# Mutating an antibody against adenosylmethionine--8-amino-7-oxononanoate transaminase

The target was adenosylmethionine--8-amino-7-oxononanoate transaminase from Planctomycetia.

Target sequence: MAAKLVGSITAISESGDLISDISHDQLADAPRDEKTTITCDEHRTLGIYPADHQQPEMTYVAVMGGSGFLELCIVGESAAAFLGIRPGAKVEISW

Starting antibody Fv, numbered sequentially along each chain: VH: QVQLQESGPGLVKPSETLSLTCTVSGFSVGDSALHWVRQAPGKGLEWLGVIYRSGRIKYNTPFTSRLTISVDTSKNQFSLKLSSVTAADTAVYYCARMKVLVLDHWGQGTLVTVSS VL: EIVLTQSPDFQSVTPKEKVTITCRASQSVGFQLHWYQQKPDQSPKLLIKHADKLESGIPSRFSGSGSGTDFTLTINSLEAEDAATYYCQQAHSAPFTFGQGTKLEIK

Structure prediction before any mutation:
């Protein structure tokens, strides 16, 4: 059976990163590689990256952020503005 | 209505610089990542480079020494210069807008022929 | 650089038949794989974004699937107007490379 975790976007950082209510501890069992899919609205990405990742500009990534929660980012851009995602949006993590 | 239109000389001599301008309307050049793509006659699409909203530029590796992309926000235009051209640079050149990581709007393309 | 390899390069097809085109990436691009249609003497036109999301105004006979490295474009009852060249593109990282193209012709 596939595992699933559901949360929501609760805040937008100054740089436009989307901060969820899904804590790092809740993700302890989620693989960080391509087995894990993160979905928010119509936008999906694979894997969960550390905060110091070296992903290229314009890459949509899920990050173990400094907030203590999972964050959705576009490298070098505002994810909130670029993807049109607002606080309250559902976040689903599956593996 | 989002529109992009390429303009520039259709004929360029070998060793000279190919210079194209993309004029955009329906959005500001500063609001989207903007790309140049080309297609040699009978061949596939070749990505040339992008200017991001931040002003950062990335070029495709073979072109890093010859290609310059620039933006003029006052004219709502962005431009391509490709130096030291050869017959291999003969192609239709497209400008395109990136929105939500896709090239959702393309110019109609302009053919540039490199010939003596 | 991420290389995209399409299959087949060419296909001659009969109207109303199902057509499948594949795109394989040399490394994972997640869901950042898009499909474009290009008819002769025209600019490319976006068909499928983010692997499987149909662009607005595109007929529902077009669909996409896949993630990571293996992707498929399907035309689920070919129309004569679908004769074109189809390209995949990855938008995971620059350079934002294209596949070599798949040309569909009507028998």
């Amino acid at each position: 059976m596939a595992a699933k975790l559901v949360g929501s976007i609760t805040a937008i950082s100054e740089s436009g990163d989307l901060i969820s209510d899904i804590s790092h501890d809740q993700l302890a069992d989620a693989p960080r590689d391509e087995k894990t899919t993160i979905t928010c609205d119509e936008h999906r990405t694979l894997g969960i990256y550390p905060a110091d990742h070296q992903q290229p500009e314009m890459t949509y990534v899920a990050v173990m952020g400094g907030s203590g929660f999972l964050e959705l980012c576009i490298v070098g851009e505002s994810a909130a503005a670029f993807l049109g995602i607002r606080p309250g949006a559902k976040v689903e993590i599956s593996w | 209505q989002v529109q992009l239109q390429e303009s520039g000389p259709g004929l360029v001599k070998p060793s000279e610089t190919l210079s194209l301008t993309c004029t955009v309307s329906g959005f500001s050049v500063g609001d989207s990542a903007l790309h140049w793509v080309r297609q040699a006659p009978g061949k596939g699409l070749e990505w040339l480079g992008v200017i991001y909203r931040s002003g950062r530029i990335k070029y495709n590796t073979p072109f890093t020494s010859r290609l310059t992309i620039s933006v003029d926000t006052s004219k709502n235009q962005f431009s391509l210069k490709l130096s030291s051209v050869t017959a291999a640079d003969t192609a239709v050149y497209y400008c395109a807008r990136m929105k939500v990581l896709v090239l959702d709007h393309w110019g109609q393309g302009t053919l540039v022929t490199v010939s003596s | 650089e991420i290389v995209l390899t399409q299959s087949p390069d060419f296909q001659s097809v009969t109207p109303k038949e199902k057509v499948t085109i594949t795109c394989r990436a040399s490394q994972s691009v997640g869901f950042q794989l898009h499909w474009y249609q290009q008819k002769p003497d025209q600019s490319p036109k976006l068909l499928i974004k983010h692997a499987d999301k149909l662009e607005s105004g595109i007929p529902s006979r077009f669909s996409g699937s896949g993630s990571g490295t293996d992707f498929t474009l399907t035309i689920n009852s070919l129309e004569a107007e679908d004769a074109a060249t189809y390209y995949c593109q990855q938008a995971h990282s620059a350079p934002f490379t294209f596949g070599q193209g798949t040309k569909l012709e009507i028998k």

Every structure and binding effect described here was computed, not measured.

## Heavy R56Y + light S93I

I'd call this pair a predicted loser for binding. Heavy R56 had formed a salt bridge with target E57, and light S93 had rested against target P56. The mutant could not be placed reliably on the target, but losing the charge pair was a plausible cost.

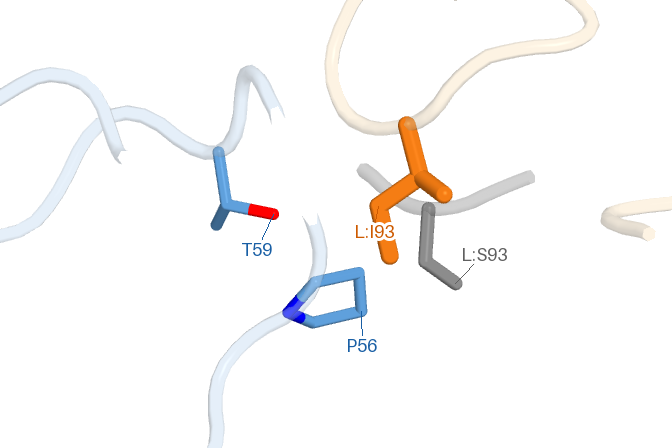
Light S93I near target P56 and T59, with the old side chain gray, the new one orange and target residues blue. These views use one predicted model apiece and draw its polar contacts as dashes; the discussion ignores those that don't recur across predictions.

## Light K53E

The predicted outcome was a large loss of binding. Light K53 sat near target R44, another positive residue, so reversing its charge looked attractive. Nearby target E42 may have repelled the glutamate, though no dependable structure emerged to confirm that.

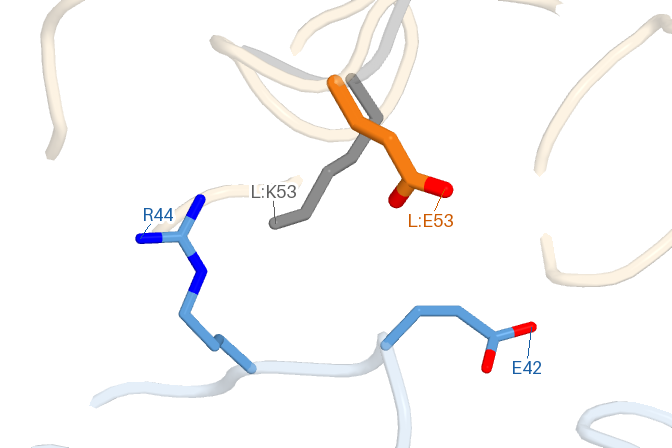
Light K53E with target E42 and R44.

## Light G30Y + light F96L

Modelling suggested far poorer binding. Light G30 had grazed target L46, while light F96 had packed against target M58. The mutant's position was uncertain, leaving the cause open, but tyrosine may have been too bulky for the glycine's place.

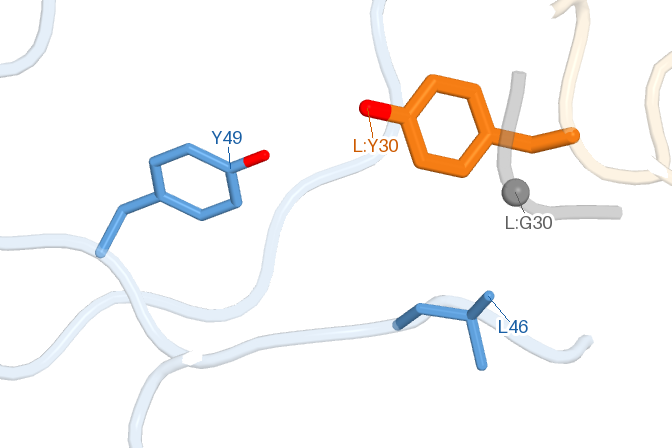
Light G30Y with target L46 and Y49.

## Light S28R + light S93M

Taking on these mutations was expected to weaken binding sharply. Light S28 had hydrogen-bonded to target E34, and light S93 had touched target P56. Arginine could in principle pair with that glutamate, but no trustworthy complex emerged. Perhaps these sites suited short side chains.

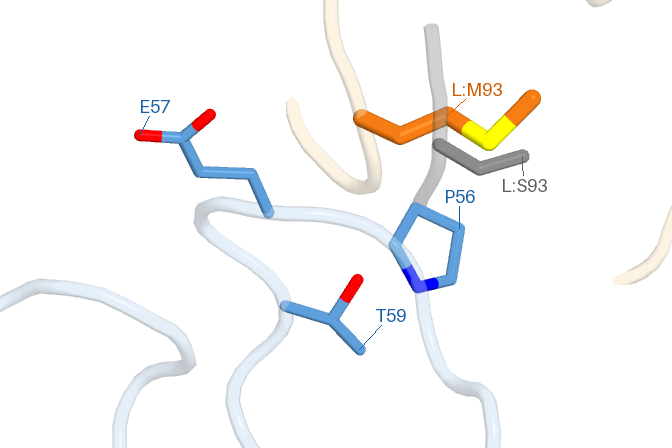
Light S93M with target P56, E57 and T59.

## Light G30V + light Q32I

This mutant was predicted to engage the target far less tightly than the current lead, still the starting design. Light G30 had brushed target L46, and light Q32 had brushed target R44 and Y60. Side chains that branch near the backbone may have strained the loop, although the new contacts could not be established.

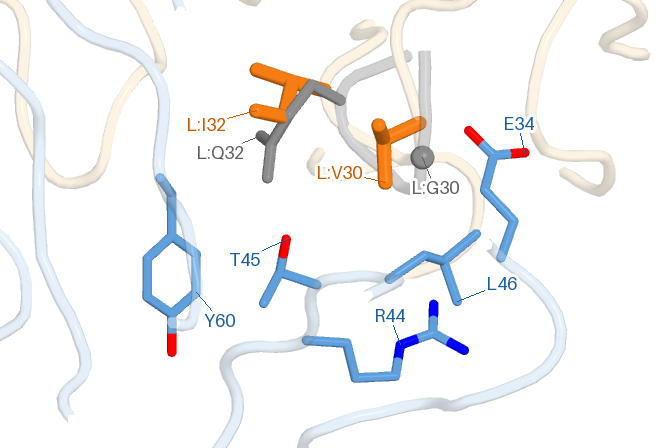
Light G30V + light Q32I with target E34, R44, T45, L46 and Y60.

## Heavy K58H + light G30A

According to the prediction, this pair improved the binder's hold, and it became the current lead. Light A30 packed against target T45 and L46, where glycine had hardly reached. Heavy position 58 made no consistent contact before or after.

A methyl group plausibly filled a space too small for valine or tyrosine, though none was tested alone. The gain came despite lost packing of heavy R53 on target F82 and heavy R56 on target E57, and a lost backbone hydrogen bond from light H92 to target T59.

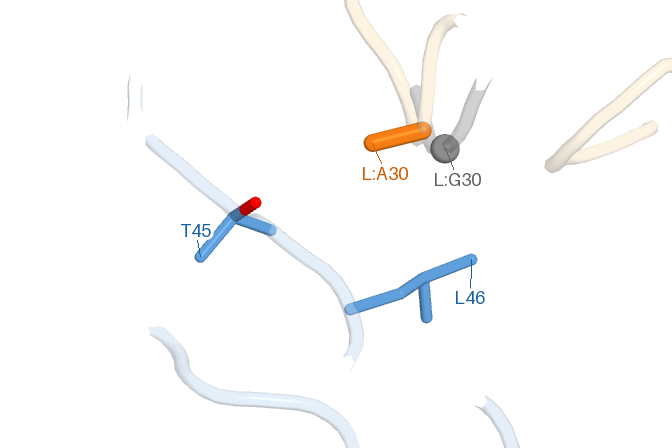
Light G30A with target T45 and L46.

## Heavy R53T + light F31M

On the computed result, I'd call this one a loser. The ring of light F31 had covered target T37, R44, T45 and L46, whereas methionine reached only R44.

Heavy R53 had only skimmed target A81, while threonine hydrogen-bonded to target E77 and packed against F82. Heavy Y52 and S54 also gained contacts with target E77. Losing the broad aromatic surface probably outweighed these additions.

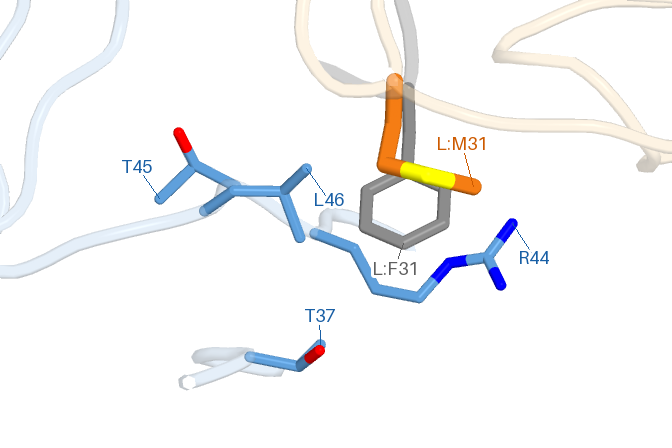
Light F31M with target T37, R44, T45 and L46.

## Heavy V100G

The modelled outcome was a large gain in binding, and this mutant became the current lead. Valine had leaned on target H43. Glycine instead made a backbone-to-backbone hydrogen bond with target F82.

Elsewhere, light K49 formed a salt bridge with target E42, light H50 packed against the same glutamate, and light H92 recovered its bond to target T59. Removing the side chain seemingly let both chains settle closer.

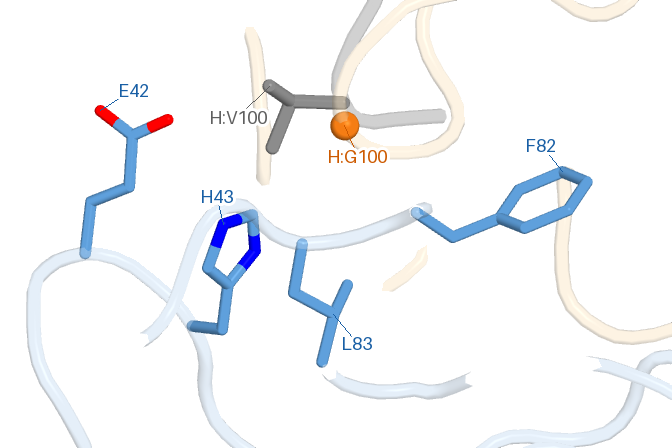
Heavy V100G with target E42, H43, F82 and L83.

## Heavy G100P

The calculation pointed to poorer binding. Proline touched target H43 and L83, but the backbone bond to target F82 disappeared, as did the bond from heavy R56 to the backbone of target G76. Proline is rigid and lacks an amide hydrogen, so it probably blocked the fit that glycine allowed.

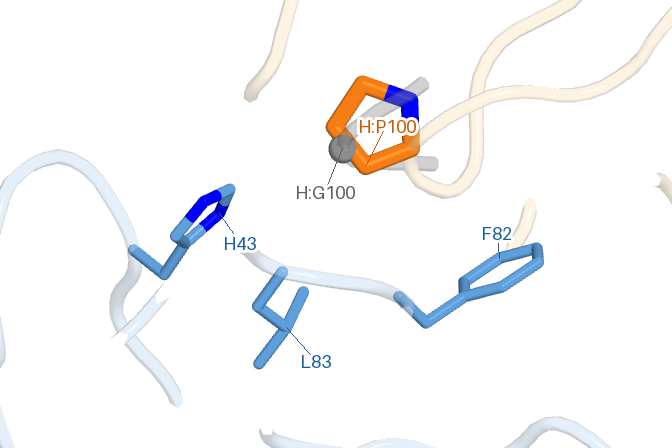
Heavy G100P with target H43, F82 and L83.

## Light Q32N + light K53L

Adopting this pair brought a steep predicted loss. In the current lead, light Q32 hydrogen-bonded to the backbone of target R44. Asparagine, one carbon shorter, only grazed target R44 and Y60. Light L53 removed a positive charge near target R44 and packed against E42. The shortened reach was a likely culprit, but losing the lysine may also have hurt.

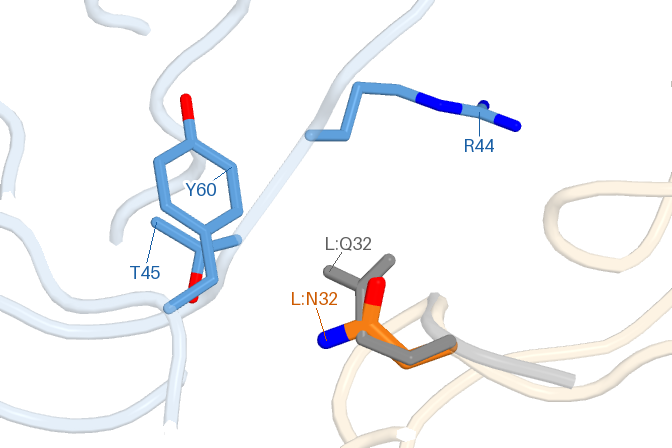
Light Q32N with target R44, T45 and Y60.

## Heavy G100S + light H92F

This mutant was computed to bind less tightly than the current lead. Heavy S100 kept the backbone bond with target F82, and light F92 kept both the packing and the backbone bond at target T59. The contacts did not explain the drop.

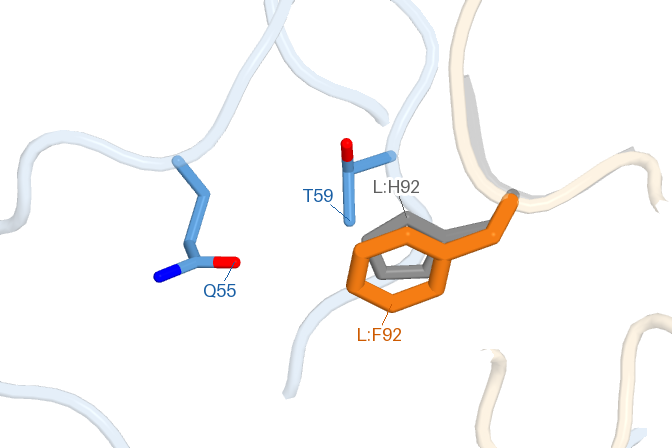
Light H92F with target Q55 and T59.

## Heavy Y52F + heavy L101H

By the prediction, these mutations loosened the binder's hold. Heavy Y52 had touched target M58, E77 and F82, but without its hydroxyl it kept only M58. Heavy L101 had nestled against target I74 and L83. Histidine traded those for F82 packing and a hydrogen bond to the M58 backbone, while heavy A33 lost touch with target F82. The new polar bond apparently could not repay the lost packing.

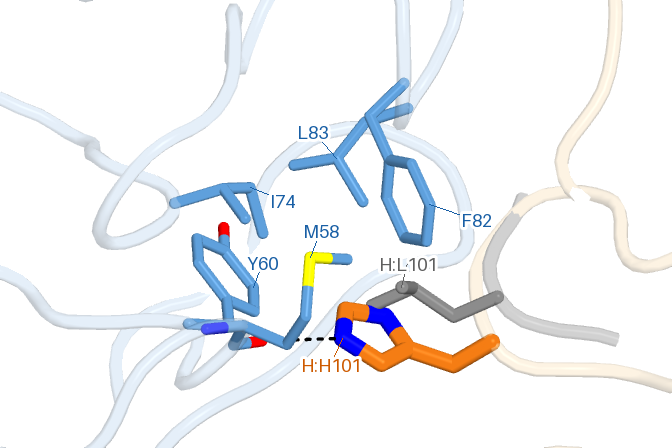
Heavy L101H with target M58, Y60, I74, F82 and L83.

## Heavy L101D

I'd call this a predicted loser by a wide margin. Aspartate touched target F82 but gave up I74 and L83. Target F82 also lost its packing with heavy A33 and its backbone bond with heavy G100. Burying a charge among greasy residues is costly, which likely explained the result.

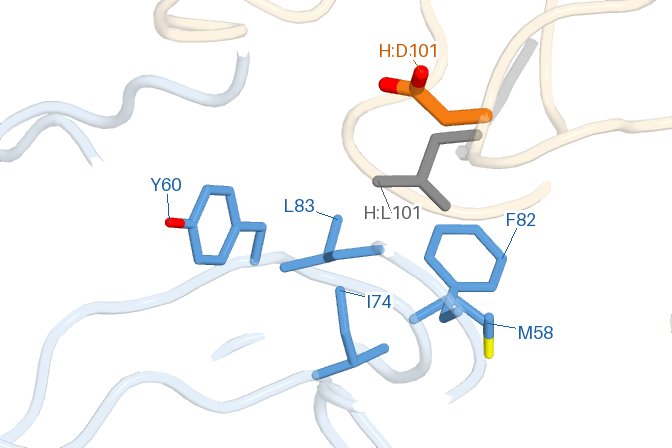
Heavy L101D with target M58, Y60, I74, F82 and L83.

## Heavy A33N + light F96L

The result was a computed gain in binding, making this the current lead. Both positions kept their partners, heavy N33 against target F82 and light L96 against target M58.

The differences lay elsewhere: heavy Y52 gained a hydrogen bond to target E57, and both heavy Y52 and H58 packed against it. Meanwhile, heavy G100 lost its bond with target F82, and light K49 its salt bridge with target E42. The interface may have shifted toward E57. Light F96L was tolerated here, hinting that light G30Y had driven their earlier joint loss.

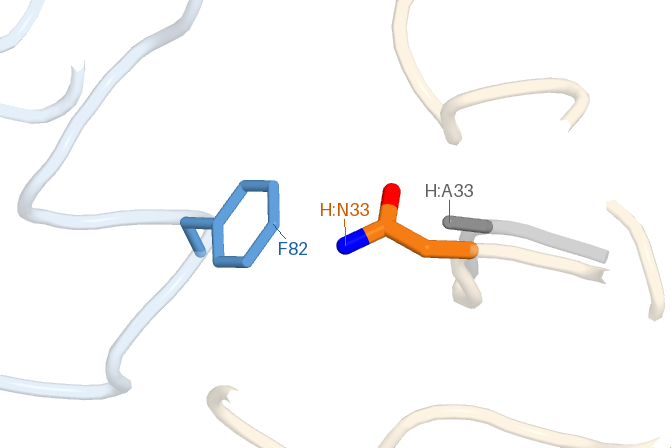
Heavy A33N with target F82.

## Light H50S + light A94S

Modelling suggested essentially unchanged binding, so the current lead stayed. Light S50 kept the backbone hydrogen bond to target R44, and light S94 kept the one with target E57, as might be expected of bonds that need no particular side chain. Heavy L101 gained contact with target Y60, while heavy H58 lost a hydrogen bond to target E57 and light A30 lost contact with target T45.

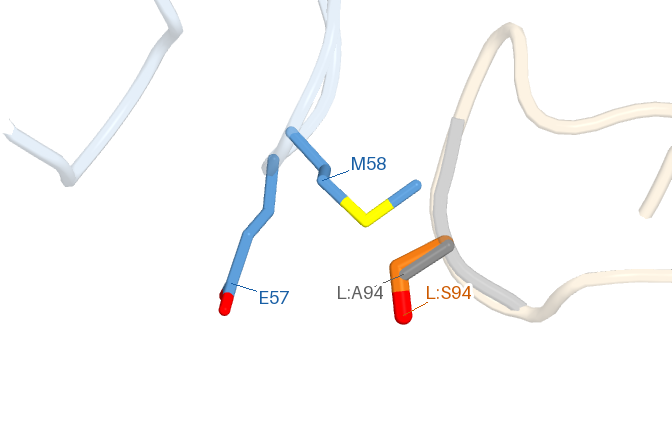
Light A94S with target E57 and M58.

## Heavy A33N + K58H + V100G with light G30A + F96L

The best design carried these five mutations and was predicted to bind far better than the start, with a confidently modelled interface.

Final sequence: VH: QVQLQESGPGLVKPSETLSLTCTVSGFSVGDSNLHWVRQAPGKGLEWLGVIYRSGRIHYNTPFTSRLTISVDTSKNQFSLKLSSVTAADTAVYYCARMKGLVLDHWGQGTLVTVSS VL: EIVLTQSPDFQSVTPKEKVTITCRASQSVAFQLHWYQQKPDQSPKLLIKHADKLESGIPSRFSGSGSGTDFTLTINSLEAEDAATYYCQQAHSAPLTFGQGTKLEIK

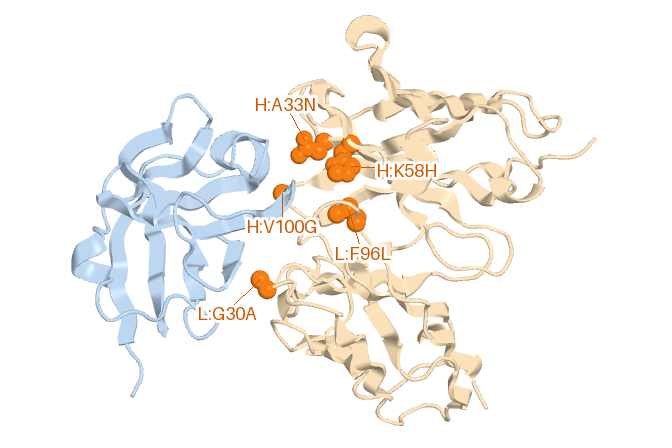
The final complex, with the target pale blue, the binder pale orange and the side chains that differ from the start as orange spheres.

## What this target wants from a binder

On the light chain, the predictions favored an aromatic F31 across target T37 and R44 to L46, a small alanine at position 30, and a glutamine at 32 long enough to reach the target backbone. Light D52 paired with target R44, and leucine sufficed at light 96 against target M58.

On the heavy chain, they favored glycine at 100, the clearest single gain, and hydrophobic L101 against target I74, F82 and L83. Heavy N33 and M98 added packing on target F82, while heavy Y52, S54, R56 and H58 supplied polar partners for target E57 and E77.

They argued against valine or proline at heavy 100, and against negative charge at heavy 101 or light 53. Larger residues at light 28, 30 and 93 also fared poorly beyond that single alanine, though they were only tried in pairs.